Student: Which surface of bacterial acyl carrier protein does this antibody Fv cover?

Target: MESLRELKDRIRTLVAEQLGLDVAEVDPEANILDDLGADSLDVVELVMILEDEFDIEVPDEAAEAMRTIADFERYVAKQVA

Starting design: VH: EVQLVESGGGLVQPGGSLRLSCAASGFTISDYAMTWVRQAPGKGLEWVSYINNVRGNIYYADSVKGRFTISRDNSKNTLYLQMNSLRAEDTAVYYCARDGEIGIYFFMDVWGQGTLVTVSS VL: DIQMTQSPSSLSASVGDRVTITCQASQDIETELNWYQQKPGKAPKLLIYDASRLYTGVPSRFSGSGSGTDFTFTISSLQPEDIATYYCQQDYDIPYTFGQGTKVEIK

Computed backbone of the complex, before any changes:
């Protein structure tokens, strides 16, 4: 059975791949917009992909609070654990 | 006011059963993950069981697997812990807790007062 | 399972003293660590979440820091009402686990 850690790793990989990044080489605490070059459309698309992949809804206030790859990983993992 | 109130504790013989209740008020129980935590007399906190609100996944500590069942009745806004095949080491105060959130952060933000379960011959 | 080790197990300090409690995780838990206060005969109360974030309504003399495996909880100026046992708790992976607790008393 997949542990919460394994689920988080899978989410991190999906997030990095969607942003065109190599998860092994990116700082998951880096800011997606400021440091990693994503724009607001990239973030909207990422949220939609995660909602579809994990069958969850991400409220606007949560989406606005997620700034880093680690933020997405933690939030999505807690929703589906 | 957000509140959790446990009930159902008491004295029971080894091998016996009890059902604990955790009544929620001020919030809808189905909107949150819920947790049971216990504390043996004079000892620290031990996580017992968790039920997720999104997919309903349930987890147990190894020490209680197969003997305890977490459940909730959304119509009564109440969390339950059915405890079967009780052992002396299950003696503890049992707390229910809500896994609350601020933004993207999660934590046990609301706790009940606890209910004492004593398992003794 | 992730083991959480607190130090010290107990301490005694005077009102106004700075109190420091440490918590060590058996593996990297990033910042997914919470601190709870439990006063005698009462349920635990959340003080700090995500290693360093002060929960609403909690006095500013309480603080937390750390990431990875090593975490610190501080009371900047101990007050009489701070007599309690303090627990760290990781929510990085299930099962969620607590430190063994640190009992704080006033001299």
């Amino acid at each position: 059975m997949e542990s919460l850690r394994e689920l988080k790793d899978r989410i991190r990989t999906l997030v990095a791949e969607q942003l065109g990044l190599d998860v092994a080489e990116v700082d998951p605490e880096a800011n997606i917009l400021d440091d990693l070059g994503a724009d607001s459309l990239d973030v909207v698309e990422l949220v939609m992909i995660l909602e579809d992949e994990f069958d969850i809804e991400v409220p606007d206030e949560a989406a606005e609070a997620m700034r880093t790859i680690a933020d997405f990983e933690r939030y999505v993992a807690k929703q589906v654990a | 006011e957000v509140q959790l109130v446990e009930s159902g504790g008491g004295l029971v013989q080894p091998g016996g059963s009890l059902r604990l209740s955790c009544a929620a008020s001020g919030f809808t129980i189905s909107d949150y993950a819920m947790t049971w935590v216990r504390q043996a007399p004079g000892k620290g906190l031990e996580w017992v069981s968790y039920i997720n609100n999104v997919r309903g996944n349930i987890y147990y500590a190894d020490s209680v697997k197969g003997r305890f069942t977490i459940s909730r009745d959304n119509s009564k806004n109440t969390l339950y812990l059915q405890m079967n095949s009780l052992r002396a080491e299950d003696t503890a105060v049992y707390y229910c807790a809500r896994d609350g959130e601020i933004g993207i952060y999660f934590f046990m933000d609301v706790w009940g007062q606890g209910t004492l379960v004593t398992v003794s011959s | 399972d992730i083991q959480m080790t607190q130090s010290p197990s107990s301490l005694s300090a005077s009102v106004g003293d700075r109190v420091t409690i440490t918590c060590q995780a058996s593996q990297d838990i990033e910042t997914e660590l919470n601190w709870y206060q439990q006063k005698p005969g009462k349920a635990p109360k959340l003080l700090i979440y995500d290693a360093s974030r002060l929960y609403t309504g909690v006095p500013s003399r309480f603080s937390g820091s750390g990431s990875g495996t090593d975490f610190t909880f501080t009371i900047s100026s101990l007050q009489p009402e701070d007599i309690a046992t303090y627990y760290c708790q990781q929510d990085y992976d299930i099962p969620y686990t607590f430190g063994q607790g640190t009992k704080v008393e006033i001299k």

Tutor: Mainly the target's first and last helices and its C-terminal tip, a face bearing basic R5, K8, R12, R74 and K78 alongside L4, Y75 and A81. Numbering runs sequentially along each chain, with no antibody scheme. All structures and binding effects here are computed predictions, not measurements.

Student: What does heavy I104→N / light D93→Y do?

Tutor: This mutant ranks about level with the start. In CDR-H3, isoleucine lies across target A62, A65, M66, D71 and Y75, whereas polar asparagine meets R74 and Y75. Light 93, in CDR-L3, trades target L4 for R5. The pose shifts, and new bonds to target K78 and R74 may offset the losses.

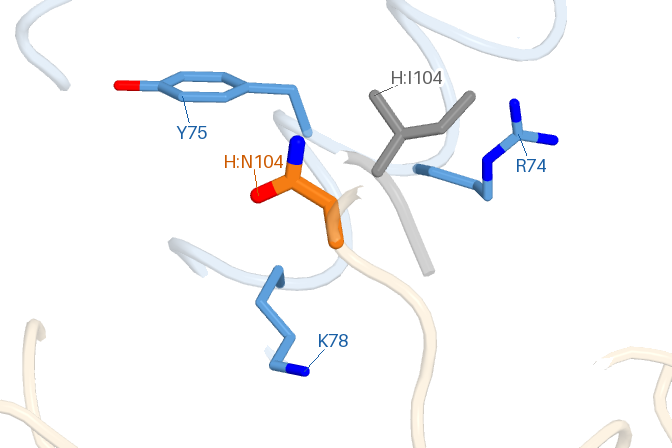
Heavy I104→N near target R74, Y75 and K78, with the old binder overlaid on the new pose: old side chain gray, new orange, target blue. Only one of the repeated predictions is pictured each time, with dashes for its possible hydrogen bonds; the text goes by what most predictions agree on, which may be fewer bonds.

Student: And heavy F106→Q, also in CDR-H3?

Tutor: The ranking hardly moves. The ring rests against target Y75 and K78, while glutamine only grazes K78, so that packing seems dispensable here.

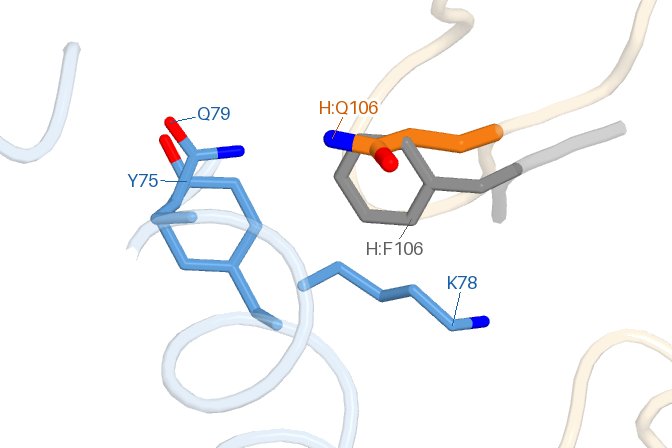
Heavy F106→Q with target Y75, K78 and Q79.

Student: Heavy N57→Y / light E32→D / light I94→A?

Tutor: It ranks far worse. Heavy N57 in CDR-H2 normally hydrogen-bonds to the backbone of target V80 and A81, light E32 in CDR-L1 pairs with K8, R74 and K78, and light I94 brushes L4. The mutant has no reliable pose, so I cannot say what replaces these contacts.

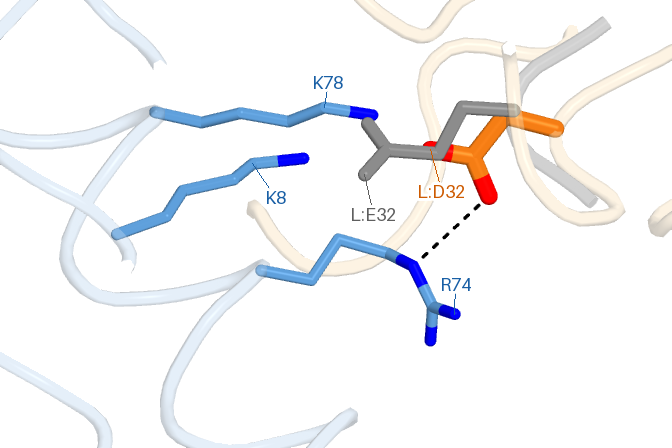
Light E32→D with target K8, R74 and K78.

Student: What about heavy N52→R / heavy N57→E / light D91→G?

Tutor: A far poorer predicted binder, with uncertain placement. Both CDR-H2 asparagines originally bond to backbone at the target's tail, and light D91 forms a salt bridge with K78. Longer, charged residues may fit that tail badly, and glycine cannot supply the bridge.

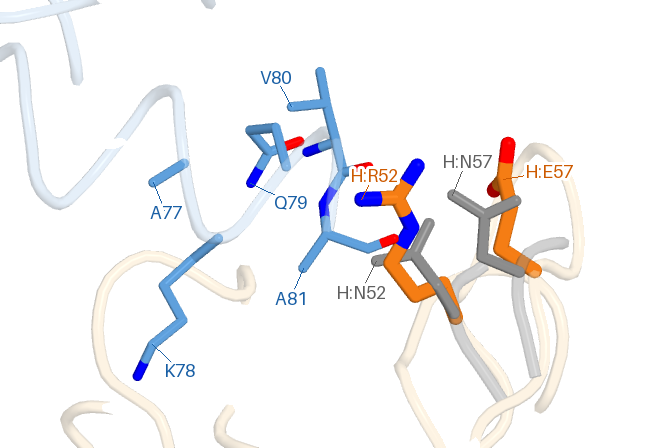
Heavy N52→R / N57→E overlaid on the earlier pose, with target A77 through A81.

Student: Light D93→T / Y96→W, both in CDR-L3?

Tutor: That ranks worse. Aspartate's packing against target L4 gives way to threonine's faint touch on R5, while position 96 goes from skimming K78 to skimming L4. The pose moves, costing heavy Y59 its bond to target A81, though other bonds form.

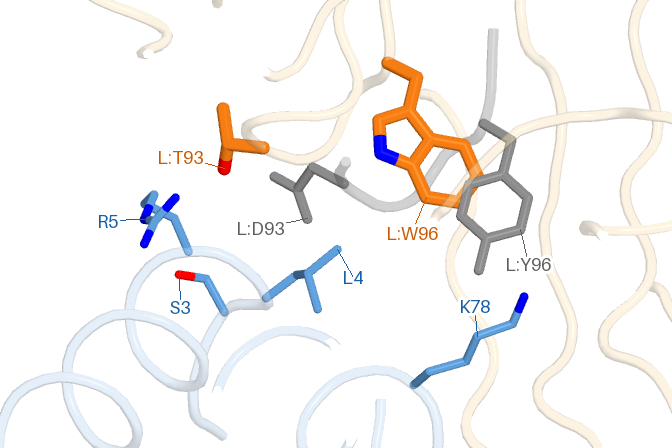
Light D93→T / Y96→W with target S3, L4, R5 and K78.

Student: Heavy G103→P / light T31→I?

Tutor: Essentially a tie. Proline gives CDR-H3 a nonpolar surface against target Y75, which glycine scarcely reaches. In CDR-L1, isoleucine leans on target E29, where threonine had grazed R74. Heavy F106 loses Y75, however, so contacts may simply be redistributed.

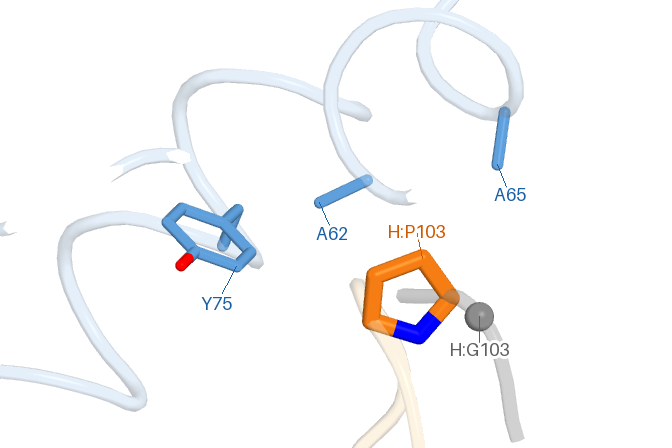
Heavy G103→P with target A62, A65 and Y75.

Student: How does heavy V54→D / light D91→H fare?

Tutor: It is predicted to destabilize the complex. Valine's CDR-H2 packing against target Q79 is at stake, and histidine lacks the negative charge that pairs with K78. Without a trustworthy pose, either could be responsible.

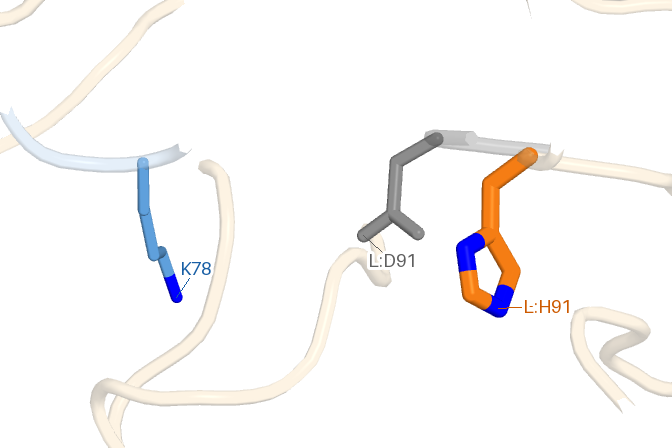
Light D91→H with target K78.

Student: And light E32→D alone?

Tutor: It ranks much like the incumbent, still the starting design. The shorter acid keeps the bridge to target R74 but loses K8 and K78. That suggests the earlier triple's steep drop needs heavy N57→Y, light I94→A or some combination of its swaps.

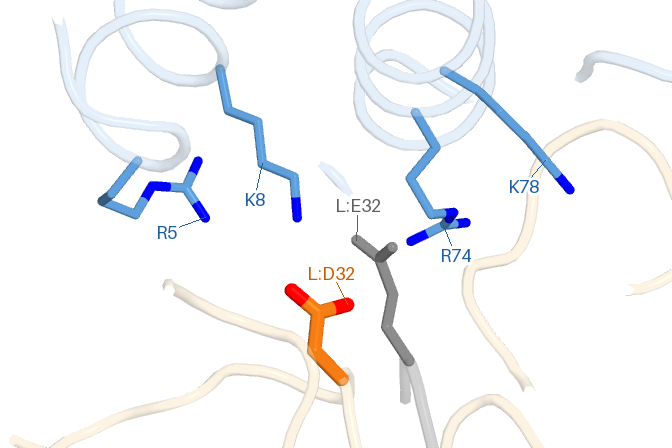
Light E32→D with target R5, K8, R74 and K78.

Student: Heavy Y50→E / heavy I104→L / light D93→E?

Tutor: This ranks far below the incumbent. Originally heavy Y50 in CDR-H2 grazes target K78, heavy I104 covers the patch around M66, and light D93 meets L4. Two swaps are conservative and one adds charge, but no dependable pose emerges to explain the drop.

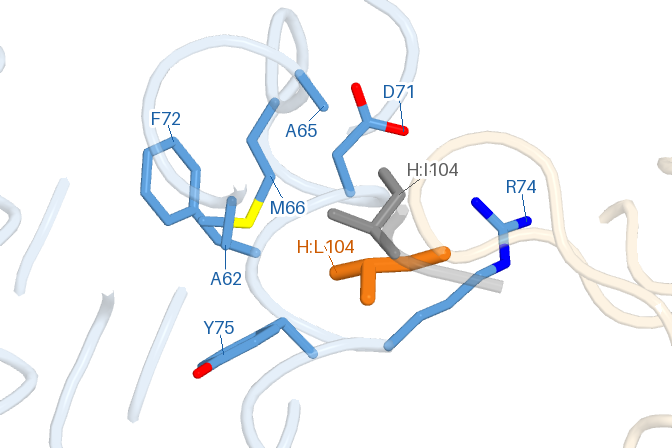
Heavy I104→L with target A62, A65, M66, D71, F72, R74 and Y75.

Student: Light I94→F?

Tutor: It is predicted to stabilize the complex, and becomes the incumbent. Isoleucine hardly reaches target L4, while the larger CDR-L3 ring packs against it, plausibly burying more hydrophobic surface. Heavy D99 also gains a bridge to target K78, although heavy I104 leaves A62 and M66.

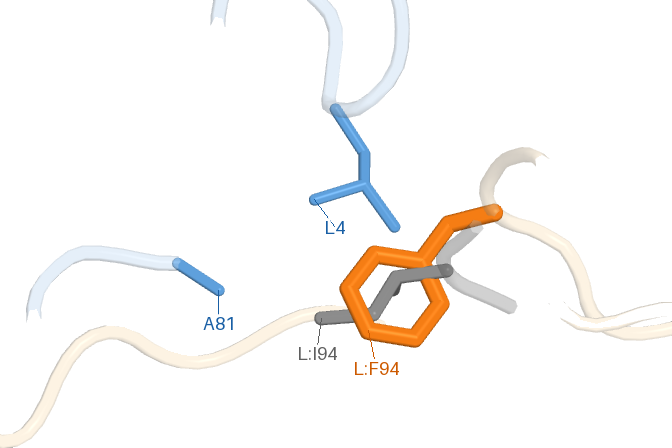
Light I94→F with target L4 and A81.

Student: On that background, heavy R55→N?

Tutor: No real change in rank, so it is not kept. This CDR-H2 residue moves its hydrogen bond from the backbone of target F54 to that of V80, and still packs on V80. A positive charge appears unnecessary.

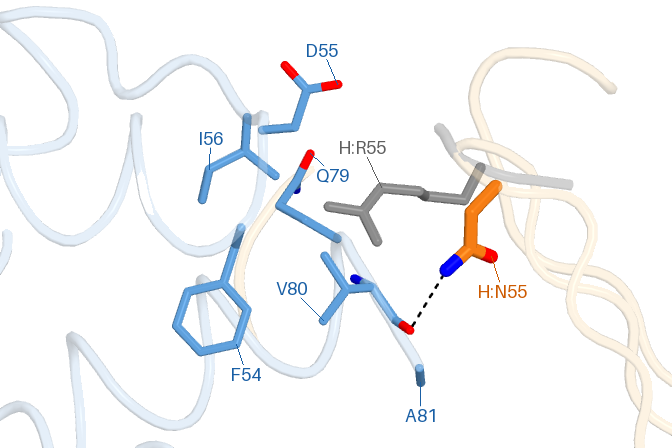
Heavy R55→N with target F54, D55, I56, Q79, V80 and A81.

Student: Heavy D31→S / light E32→Y?

Tutor: A poorer predicted binder. Heavy 31, in CDR-H1, makes no lasting contact either way. Light E32 only brushes target R74 in this incumbent, whereas tyrosine lies against K8 and R74. Heavy D99 and Y105 lose backbone-mediated bonds with target K78, which may outweigh that packing.

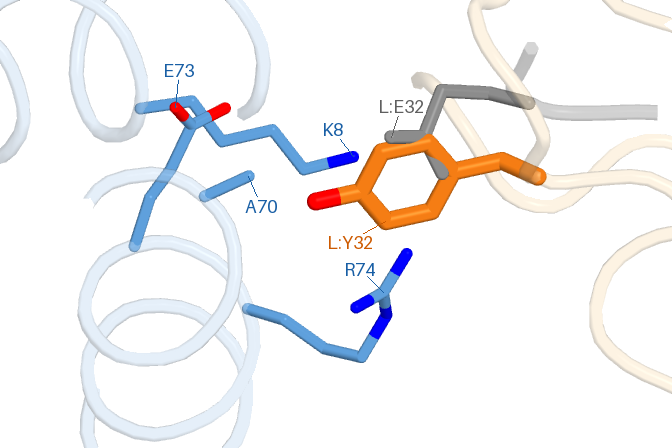
Light E32→Y with target K8, A70, E73 and R74.

Student: What about heavy D99→E / light E32→Y?

Tutor: This ranks better, and both swaps carry forward. Tyrosine again packs on target K8 and R74, whose long side chains suit an aromatic face. The longer CDR-H3 acid keeps the K78 bridge without the backbone bond, and light T31 gains a bond to R74. Since tyrosine also appears in a poorer mutant, its value may depend on its partners.

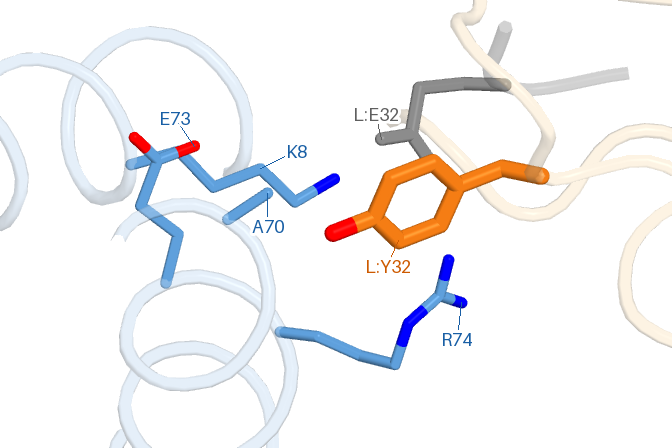
Light E32→Y alongside target K8, A70, E73 and R74.

Student: Light D93→S / Y96→W?

Tutor: It ranks far worse. Serine still touches target L4 but loses aspartate's bond to its backbone. Tryptophan, lacking tyrosine's hydroxyl, gives up a hydrogen bond to K78. Both mutants with this tryptophan fall, but both also change light D93.

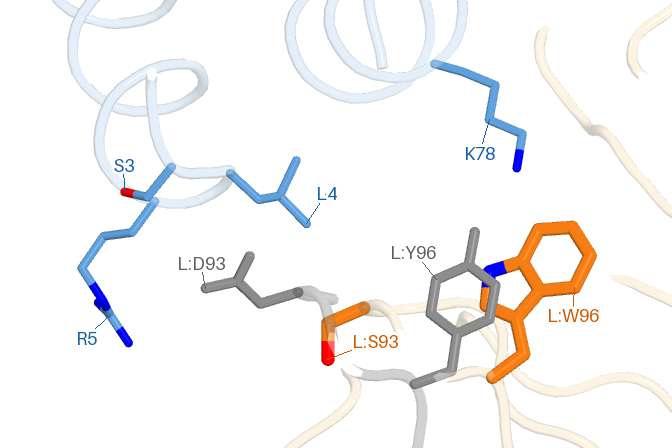
Light D93→S / Y96→W with target S3, L4, R5 and K78.

Student: Heavy I29→L / D31→S / F107→L?

Tutor: A better predicted binder, and the new incumbent. None of these CDR-H1 and CDR-H3 positions steadily touches the target, before or after, so the effect is probably indirect, perhaps through loop shape. Heavy Y50 gains target A81 and heavy N52 gains Q79 and V80, while heavy E99 and light Y96 release K78.

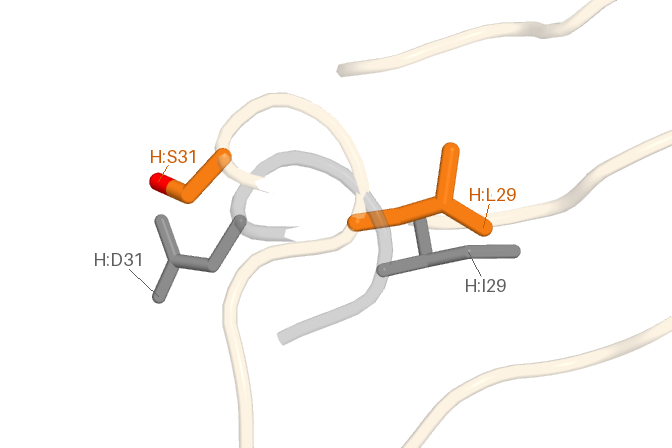
Heavy I29→L / D31→S, with no target residue close enough to draw.

Student: Heavy N53→R / I58→N / F106→Y?

Tutor: That is predicted to destabilize the complex greatly. Arginine turns a faint CDR-H2 contact with target Q79 into a hydrogen bond, tyrosine adds another to the ring's existing packing, and position 58 still grazes M1. Yet heavy Y50 and N52 lose their recent gains, so the new bonds may come at the expense of fit around the target's tail.

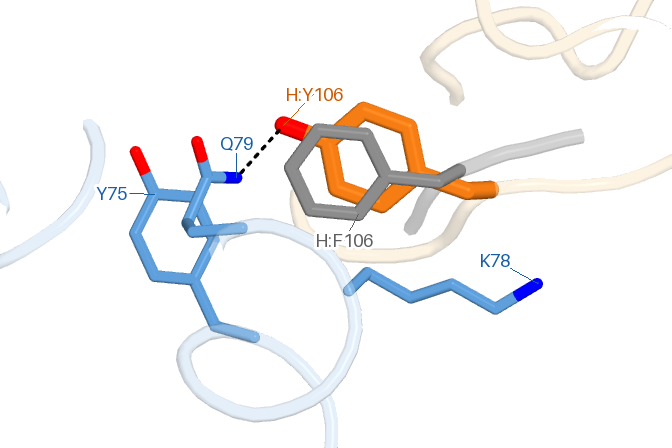
Heavy F106→Y with target Y75, K78 and Q79.

Student: Which design comes out on top?

Tutor: The one carrying heavy I29→L / D31→S / D99→E / F107→L and light E32→Y / I94→F. It ranks far better than the start, with a confidently predicted interface.

Final design: VH: EVQLVESGGGLVQPGGSLRLSCAASGFTLSSYAMTWVRQAPGKGLEWVSYINNVRGNIYYADSVKGRFTISRDNSKNTLYLQMNSLRAEDTAVYYCAREGEIGIYFLMDVWGQGTLVTVSS VL: DIQMTQSPSSLSASVGDRVTITCQASQDIETYLNWYQQKPGKAPKLLIYDASRLYTGVPSRFSGSGSGTDFTFTISSLQPEDIATYYCQQDYDFPYTFGQGTKVEIK

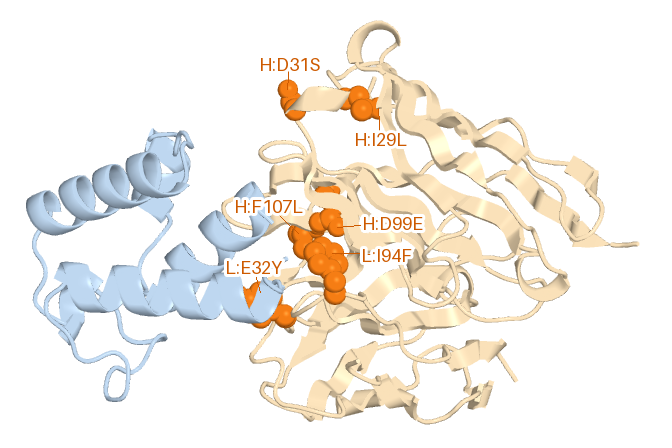
The final complex, target pale blue and binder pale orange, with side chains that differ from the start as orange spheres.

Student: So what does this target want?

Tutor: The predictions favor small polar residues, heavy N52 and N57, bonding to the backbone of the target's tail, with heavy Y50 and Y59 against A81. They favor acids facing basic residues: light D91 at target K78, light D50 at R74 and light E30 at R12. Target L4 suits a large hydrophobe, light F94, the only swap to rank better alone. Light Y32 covers target K8 and R74, while heavy I104 and F106 cover Y75, though these positions tolerate some polar replacements.

Be wary of replacing light D91, putting tryptophan at light 96 while changing D93, or adding bulk or charge to CDR-H2. Those warnings all come from combined swaps, so the individual culprits remain uncertain.